# Editing a minibinder against a polymerase beta nucleotidyltransferase domain

The target was a bacterial polymerase beta nucleotidyltransferase domain-containing protein.

Target sequence: MSKFGLKAEVIEQMNNVFSRFKNIEKVLIYGSRAKGNFRYNSDIDLSLLGAISYNDLLKIEMQLDDLLLPYKIDLSVFEKIENEDLKEHIRRVGKVFAC

Starting minibinder: NEIDRAADILRDMAEALQGKDRRRAREYQQRLRRLAERSSFGRRIRRFDRHIDRGEISDGEELARHARAFLRALREREAAQ

In silico complex, binder last:
Amino acid sequence: MSKFGLKAEVIEQMNNVFSRFKNIEKVLIYGSRAKGNFRYNSDIDLSLLGAISYNDLLKIEMQLDDLLLPYKIDLSVFEKIENEDLKEHIRRVGKVFAC
Amino acid sequence: NEIDRAADILRDMAEALQGKDRRRAREYQQRLRRLAERSSFGRRIRRFDRHIDRGEISDGEELARHARAFLRALREREAAQ
């Protein structure tokens, strides 16, 4: 079974990383994988909701790197994004990846 | 080496932001981007740059603090290889 073009195992591995950080309230996926027009090697575009420090973001990024997944993962902290067009895009197309 | 070069650029960028010299800070950011093009850590440097561009790192004191954490992580990964 797959969501967003990703095997359930991949999603579970990533969610195990996110579960280690109490301040993550929600993870949204956006971009092509949320819209359904992705390719096999499309990036995984994620935005974290919650009061997430940069130190936590760095730890999350490094732990995702250690999974050695064959995907480029782009991670942002939603509440810290200053570009309002990007925030509106995420609101419009974003789907729950983890909560 | 590449990590030391990134450290110098990020320190100068943070100092420029602390002095509210946004033009100079942007010049250092462009140097960081060019370094990333040739660096074995380029993917992680570009990732850090995106956090700056998105406003997730809002001032020079914050940049200096976050750059230290980022560079430490890079050095730890280099040493583990």

All structures, and every judgment of whether an edit raised, lowered or preserved binding, were computed rather than measured.

## F48M+G55Y+F70T

Consider F48M+G55Y+F70T, which was predicted to bind far worse than the starting design. Binder F48 had rested against target Y54, while G55 grazed target K80 and E82, and F70 grazed target Y54 and L58. The variant could not be placed reliably on the target. A bulky tyrosine in place of a loop glycine may have crowded the site, but the edits were not separated. The start remained the running best.

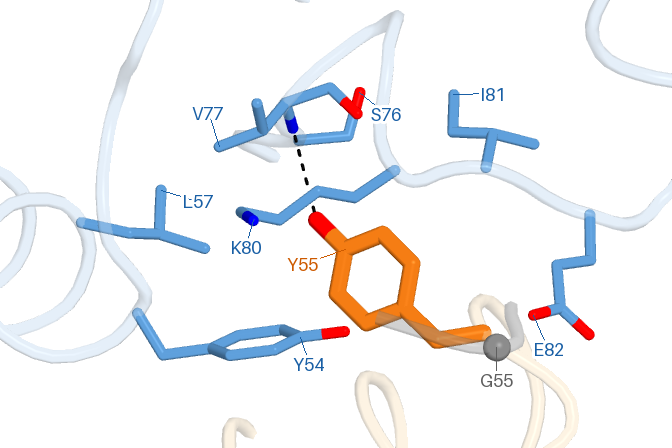
Binder G55Y, with the old residue in gray and the new side chain in orange, and target Y54, L57, S76, V77, K80, I81 and E82 in blue. Dashes in these pictures mark polar contacts in a single prediction; the description keeps to bonds found in a majority of the models.

## R43N+H66Y

Basically, R43N+H66Y pushed predicted binding sharply upward, and the variant became the running best. Binder Y66 kept the histidine's packing against target Y54 and added a hydrogen bond to target K80. N43 gave up a salt bridge to target D65 and only brushed target K72.

Elsewhere, binder E56 gained contacts with target I81 and the V77 backbone, and R50 settled against target D74, while H51 left target Y54. Tyrosine's larger ring and its hydroxyl plausibly helped, although R43N may have contributed too.

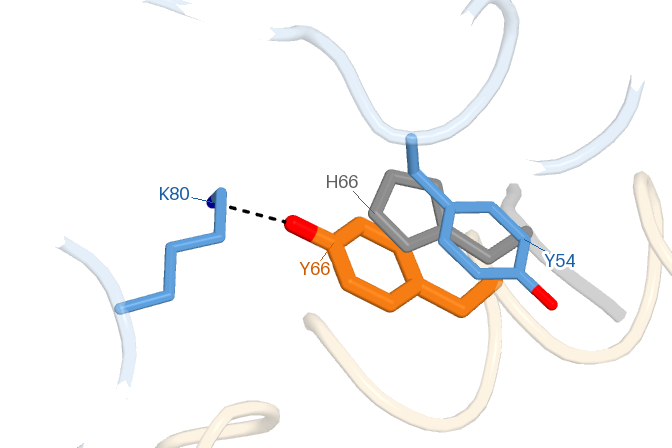
Binder H66Y with target Y54 and K80.

## R47Q+H51R

Judging by the prediction, R47Q+H51R probably impaired binding severely, and it was dropped. Binder R47 had lain against target E61 and formed a salt bridge with D65. H51 had packed against target L57 and hydrogen-bonded to E61. With both partners of target E61 changed at once, no dependable pose emerged, so the new contacts were unknown.

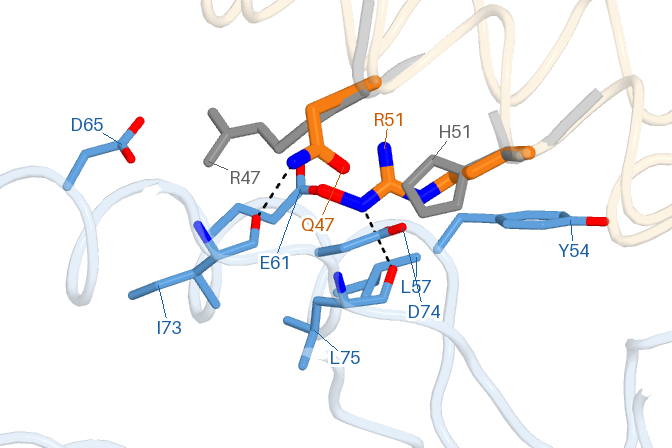
Binder H51R and R47Q with target Y54, L57, E61, D65, I73, D74 and L75.

## L17K+H51R+D59T

Following L17K+H51R+D59T, the modelled complex was less stable than that of the running best, which stayed in place. Binder R51 still met target L57, made a salt bridge to E61 where histidine had made a hydrogen bond, and reached the target's L75 backbone. Binder positions 17 and 59 had no lasting target contact before or after. These apparently favorable contacts did not explain the loss.

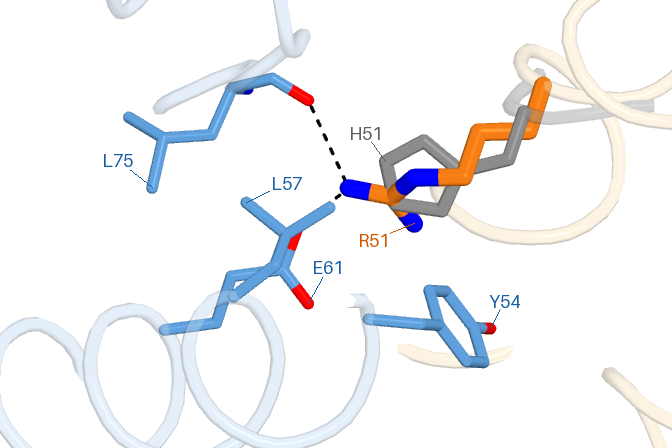
Binder H51R with target Y54, L57, E61 and L75.

## K20G+R47Q

Consider K20G+R47Q, which worsened predicted binding and was not kept. Arginine's packing against target E61 and its salt bridge to D65 gave way to glancing contacts with target E61, D65 and I73. The shorter, neutral glutamine seemed to engage this acidic patch poorly in this variant. Binder position 20 held no steady contact either way, although glycine could have loosened its loop.

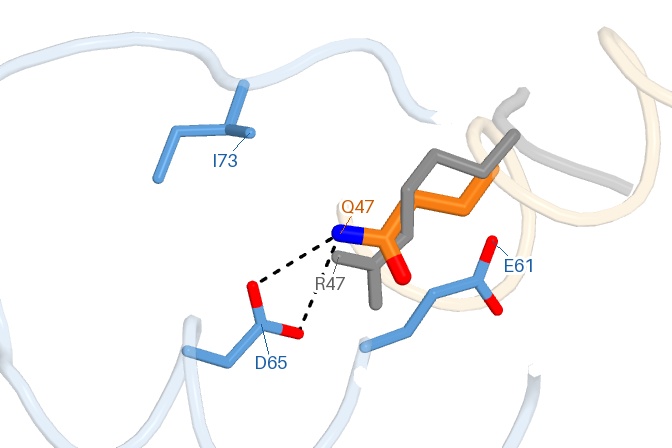
Binder R47Q with target E61, D65 and I73.

## R47K+R50L+R54Q

R47K+R50L+R54Q pushed computed binding steeply downward and was discarded. Binder R47 had paired with target D65, and both R50 and R54 with target D74. R54 had also packed against target S76 and L86 and hydrogen-bonded to the backbones of L75 and E82. The variant had no trustworthy pose. Removing both positive charges beside target D74 was a plausible cause.

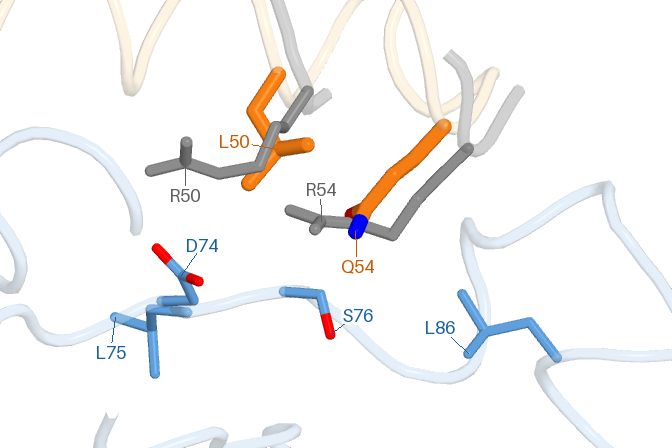
Binder R54Q and R50L with target D74, L75, S76 and L86.

## R22E+R44F+R47Q

By the computed comparison, R22E+R44F+R47Q probably improved binding, making it the new running best. Binder F44 lost arginine's salt bridge to target D65 but packed against both M62 and D65. Q47 also lost its bridge, yet this time stayed against target E61. Binder R77 picked up a salt bridge to target D65, while R50 lost its packing against target D74. E22 made no steady contact.

An aromatic ring suits a methionine surface, and R77 may have compensated for the lost charges. That could explain why R47Q was tolerated in this combination.

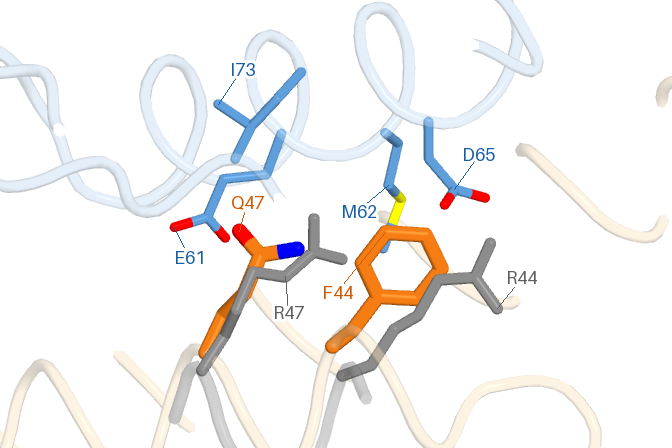
Binder R44F and R47Q with target E61, M62, D65 and I73.

## F44K+Q47L+R50H+A73M

Following F44K+Q47L+R50H+A73M, the predicted complex was far less stable, and none of the edits was kept. Binder K44 formed salt bridges to target D65 and D66, L47 stayed against target E61, and M73 spread across target L58, K59 and M62.

However, H50 lost the bridge to target D74, the pose shifted, and binder R54 let go of target S76, E82 and L86. New contacts on the target's helix apparently could not make up for those lost around its strand.

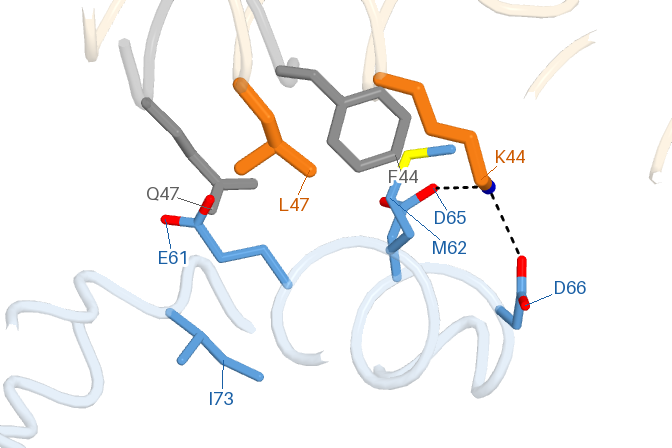
Binder F44K and Q47L with target E61, M62, D65, D66 and I73.

## Q47N+F70L

Consider Q47N+F70L, which was predicted to worsen binding greatly and was set aside. Both smaller side chains kept their partners, N47 against target E61 and L70 against target L58. Farther off, binder R50 gained packing against target D74, but R54 left target S76 and E56 lost its hydrogen bond to the target's V77 backbone. The binder may have sat less well along the strand, though the contacts hardly explained so large a drop.

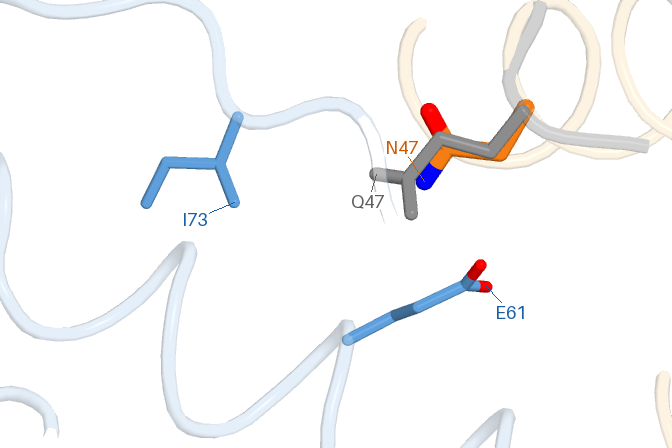
Binder Q47N with target E61 and I73.

## H51R+R65E+F70L

Basically, H51R+R65E+F70L pushed predicted binding downward, leaving the running best unchanged. Binder R51 again reached target L57, E61 and the L75 backbone, while E65 and L70 stayed against target Y54 and L58, respectively. Q47 gained a hydrogen bond to the target's I73 backbone. Binder R54, however, lost its own bond to target L75 and its packing against S76, suggesting that here the two arginines competed for the same stretch of strand.

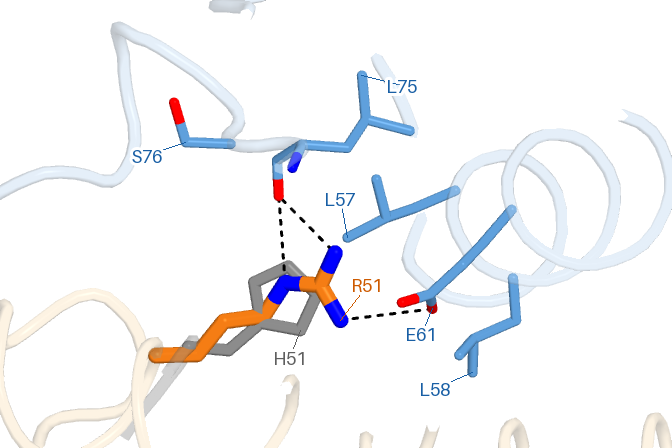
Binder H51R with target L57, L58, E61, L75 and S76.

## R65E+A69L+F70L

As modelled, R65E+A69L+F70L probably improved binding, and it became the running best. Binder L69 put a larger nonpolar side chain against target Y54 and N55, L70 stayed on target L58, and E65 only skimmed target Y54. Q47 and R50 both gained packing against target D74.

The preceding variant had shared R65E+F70L, so the difference between the two lay in adding L69, retaining H51, or both. Leucine may have filled the space beside target Y54 better than alanine.

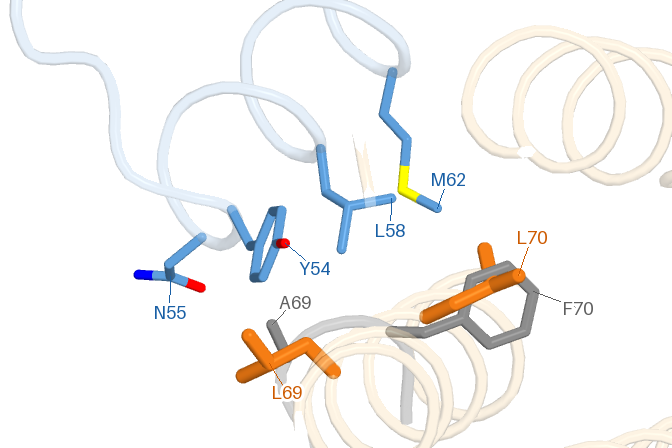
Binder A69L and F70L with target Y54, N55, L58 and M62.

## Q47M+E62R+L69M

Following Q47M+E62R+L69M, the computed complex was much less stable, and the variant was dropped. Binder M47 still touched target E61, but lost glutamine's packing against D74 and, lacking an amide, its hydrogen bond to the I73 backbone. R62 lost glutamate's packing and hydrogen bond with target Y54, and M69 kept target Y54 but not N55.

Although binder F48 now met target Y54, E56 lost its contacts with target Y54, S76 and V77, and R50 approached the like-charged target K72. A weakened hydrogen-bond network was a likely contributor.

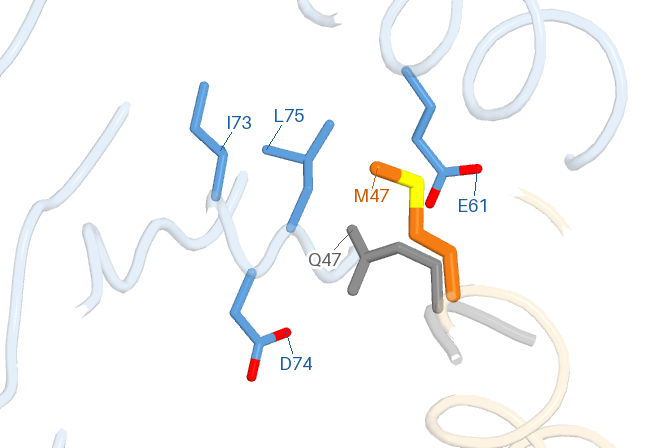
Binder Q47M with target E61, I73, D74 and L75.

## R50L+E56K+E62K+R77E

Consider R50L+E56K+E62K+R77E, which was expected to bind far worse and was not carried forward. The binder adopted a different pose. K56 abandoned the site around target Y54, V77 and K80 to pair with target D66, and K62 left target Y54 to pair with D65. L50 lost target D74, and E77 lost target M62, D65 and D66. Reversing these charges may have drawn a different part of the binder toward the target's acidic patch.

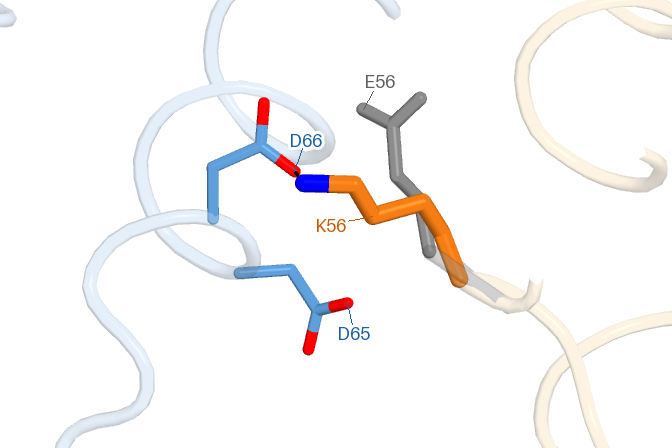
Binder E56K with target D65 and D66, with the old binder superimposed on the new pose.

## R5E+D8R+L17K+F48M

R5E+D8R+L17K+F48M pushed predicted binding upward and gave a new running best. Binder positions 5, 8 and 17 lay in helix 1 and position 48 in helix 3, and none touched the target consistently before or after. The only interface change was that Q47 stopped packing against target D74, so the contacts did not explain the gain. An effect on the binder's own fold or charge distribution was possible.

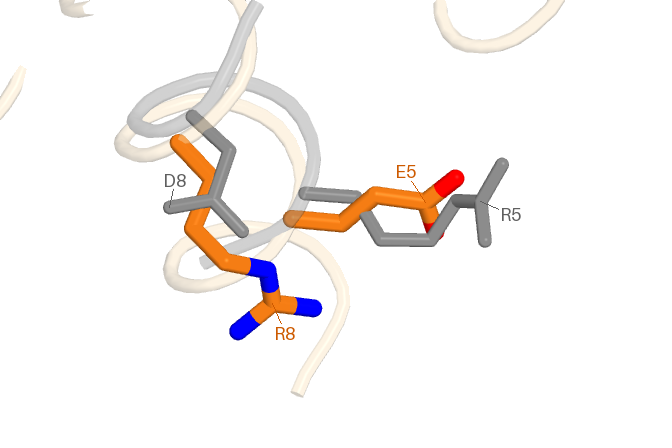
Binder R5E and D8R, with no target residue near enough to be drawn.

## R54K+G55P

On the prediction, R54K+G55P probably impaired binding badly, and it was discarded. No reliable pose remained. Binder R54 had tied together target D74, L75, S76, E82 and L86, while G55 lightly touched target K80 and E82. Lysine keeps the charge but lacks arginine's broad hydrogen-bonding group, and proline restricts a backbone that glycine leaves free. Either edit could have disturbed the junction between helix 3 and the following loop.

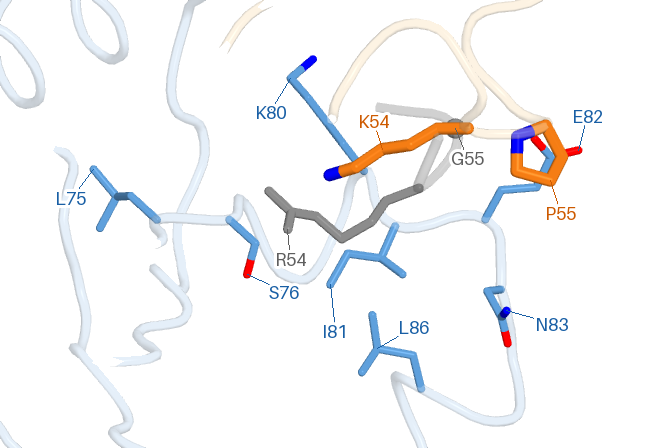
Binder R54K and G55P, superimposed on the earlier design's pose, with target L75, S76, K80, I81, E82, N83 and L86.

## R50Y+H51F+R77V

Following R50Y+H51F+R77V, the complex was predicted to be far less stable, and the running best stood. The variant could not be positioned with confidence. Binder R50 had formed a salt bridge with target D74, H51 a hydrogen bond with target E61, and R77 salt bridges with target D65 and D66. The uncharged, largely hydrophobic replacements presumably left these acidic groups short of partners.

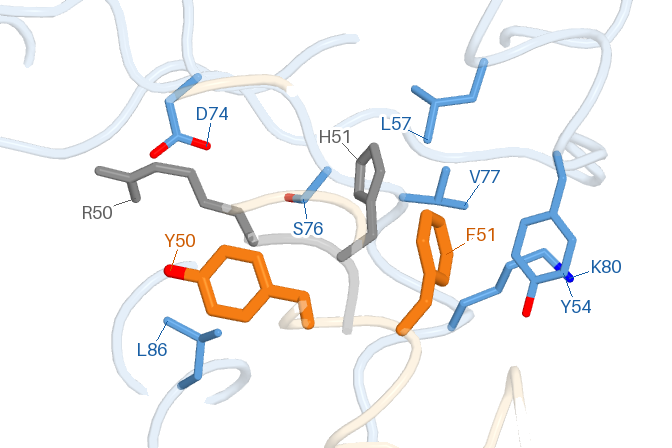
Binder H51F and R50Y with target Y54, L57, D74, S76, V77, K80 and L86.

## R50A+R54Y

Consider R50A+R54Y, which worsened computed binding and was not kept. Binder A50 made no lasting contact. The new tyrosine hydrogen-bonded to target D74, packed against D74, S76 and L86, and made backbone hydrogen bonds with target E82 and N83. It thus took over much of arginine's packing role, but both salt bridges to target D74 were gone, which may account for the decline.

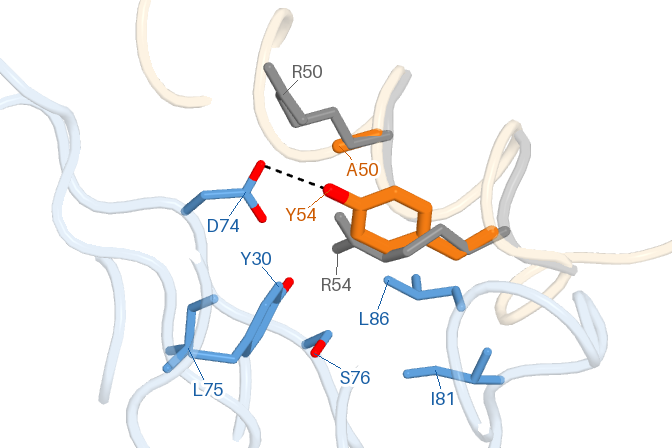
Binder R54Y and R50A with target Y30, D74, L75, S76, I81 and L86.

## F44K+H51E+Y66F

Basically, F44K+H51E+Y66F pushed predicted binding far downward, and it was dropped. No credible pose was found. Binder F44 had covered target M62 and D65, H51 had engaged target L57 and E61, and Y66 had rested against target Y54 and L58. Repulsion between binder E51 and target E61 was a reasonable suspect, but losing the ring at position 44 or the hydroxyl at 66 could also have mattered.

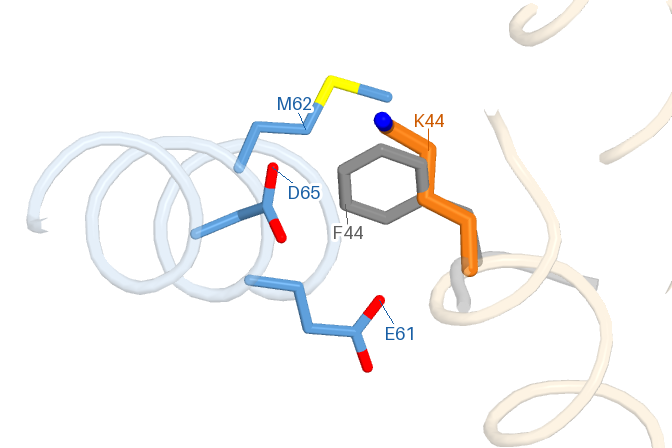
Binder F44K, superimposed on the earlier design's pose, with target E61, M62 and D65.

## The accumulated edits

The best design overall came from the R5E+D8R+L17K+F48M variant, which also carried R43N+H66Y, R22E+R44F+R47Q and R65E+A69L+F70L. It was predicted to bind far better than the start, with a confidently modelled interface.

Final sequence: NEIDEAARILRDMAEAKQGKDERRAREYQQRLRRLAERSSFGNFIRQMDRHIDRGEISDGEELAEYARLLLRALREREAAQ

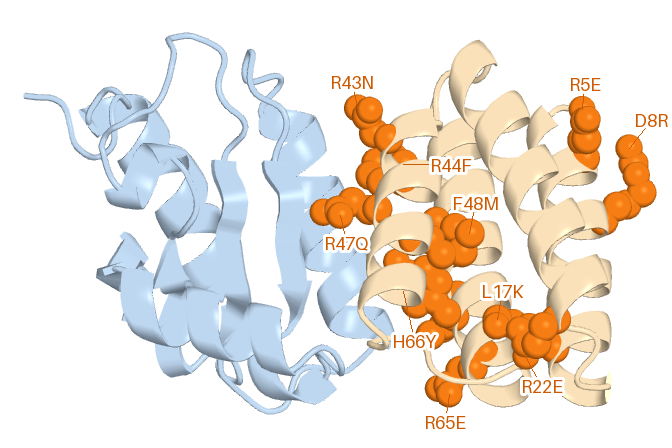
The whole final complex, with the target in pale blue, the binder in pale orange and side chains that differ from the start as orange spheres.

## What this target wants from a binder

Every variant combined edits, so preferences at single positions are inferences. Against the target's helix, the predictions favored aromatic and nonpolar binder residues: Y66 and L69 at target Y54, L70 at target L58, and F44, A73 and L74 at target M62.

For the target's acidic groups, they favored binder arginines at 50 and 54 facing D74, an arginine at 77 facing D65 and D66, and a histidine at 51 facing E61. Hydrogen bonds completed the interface, from binder Q47 to the target's I73 backbone, E56 to its V77 backbone, and E62 to its Y54. Glutamine at 47 was favored only in designs that also had F44.

The predictions argued against replacing binder R50, H51, R54 or R77, reversing the charge of E56 or E62, putting tyrosine or proline at G55, or putting lysine at 44. Variants that swapped Q47 for leucine, asparagine or methionine also fared much worse. Extra salt bridges brought no predicted gain when the binder lost contacts along the target strand from I73 to V77.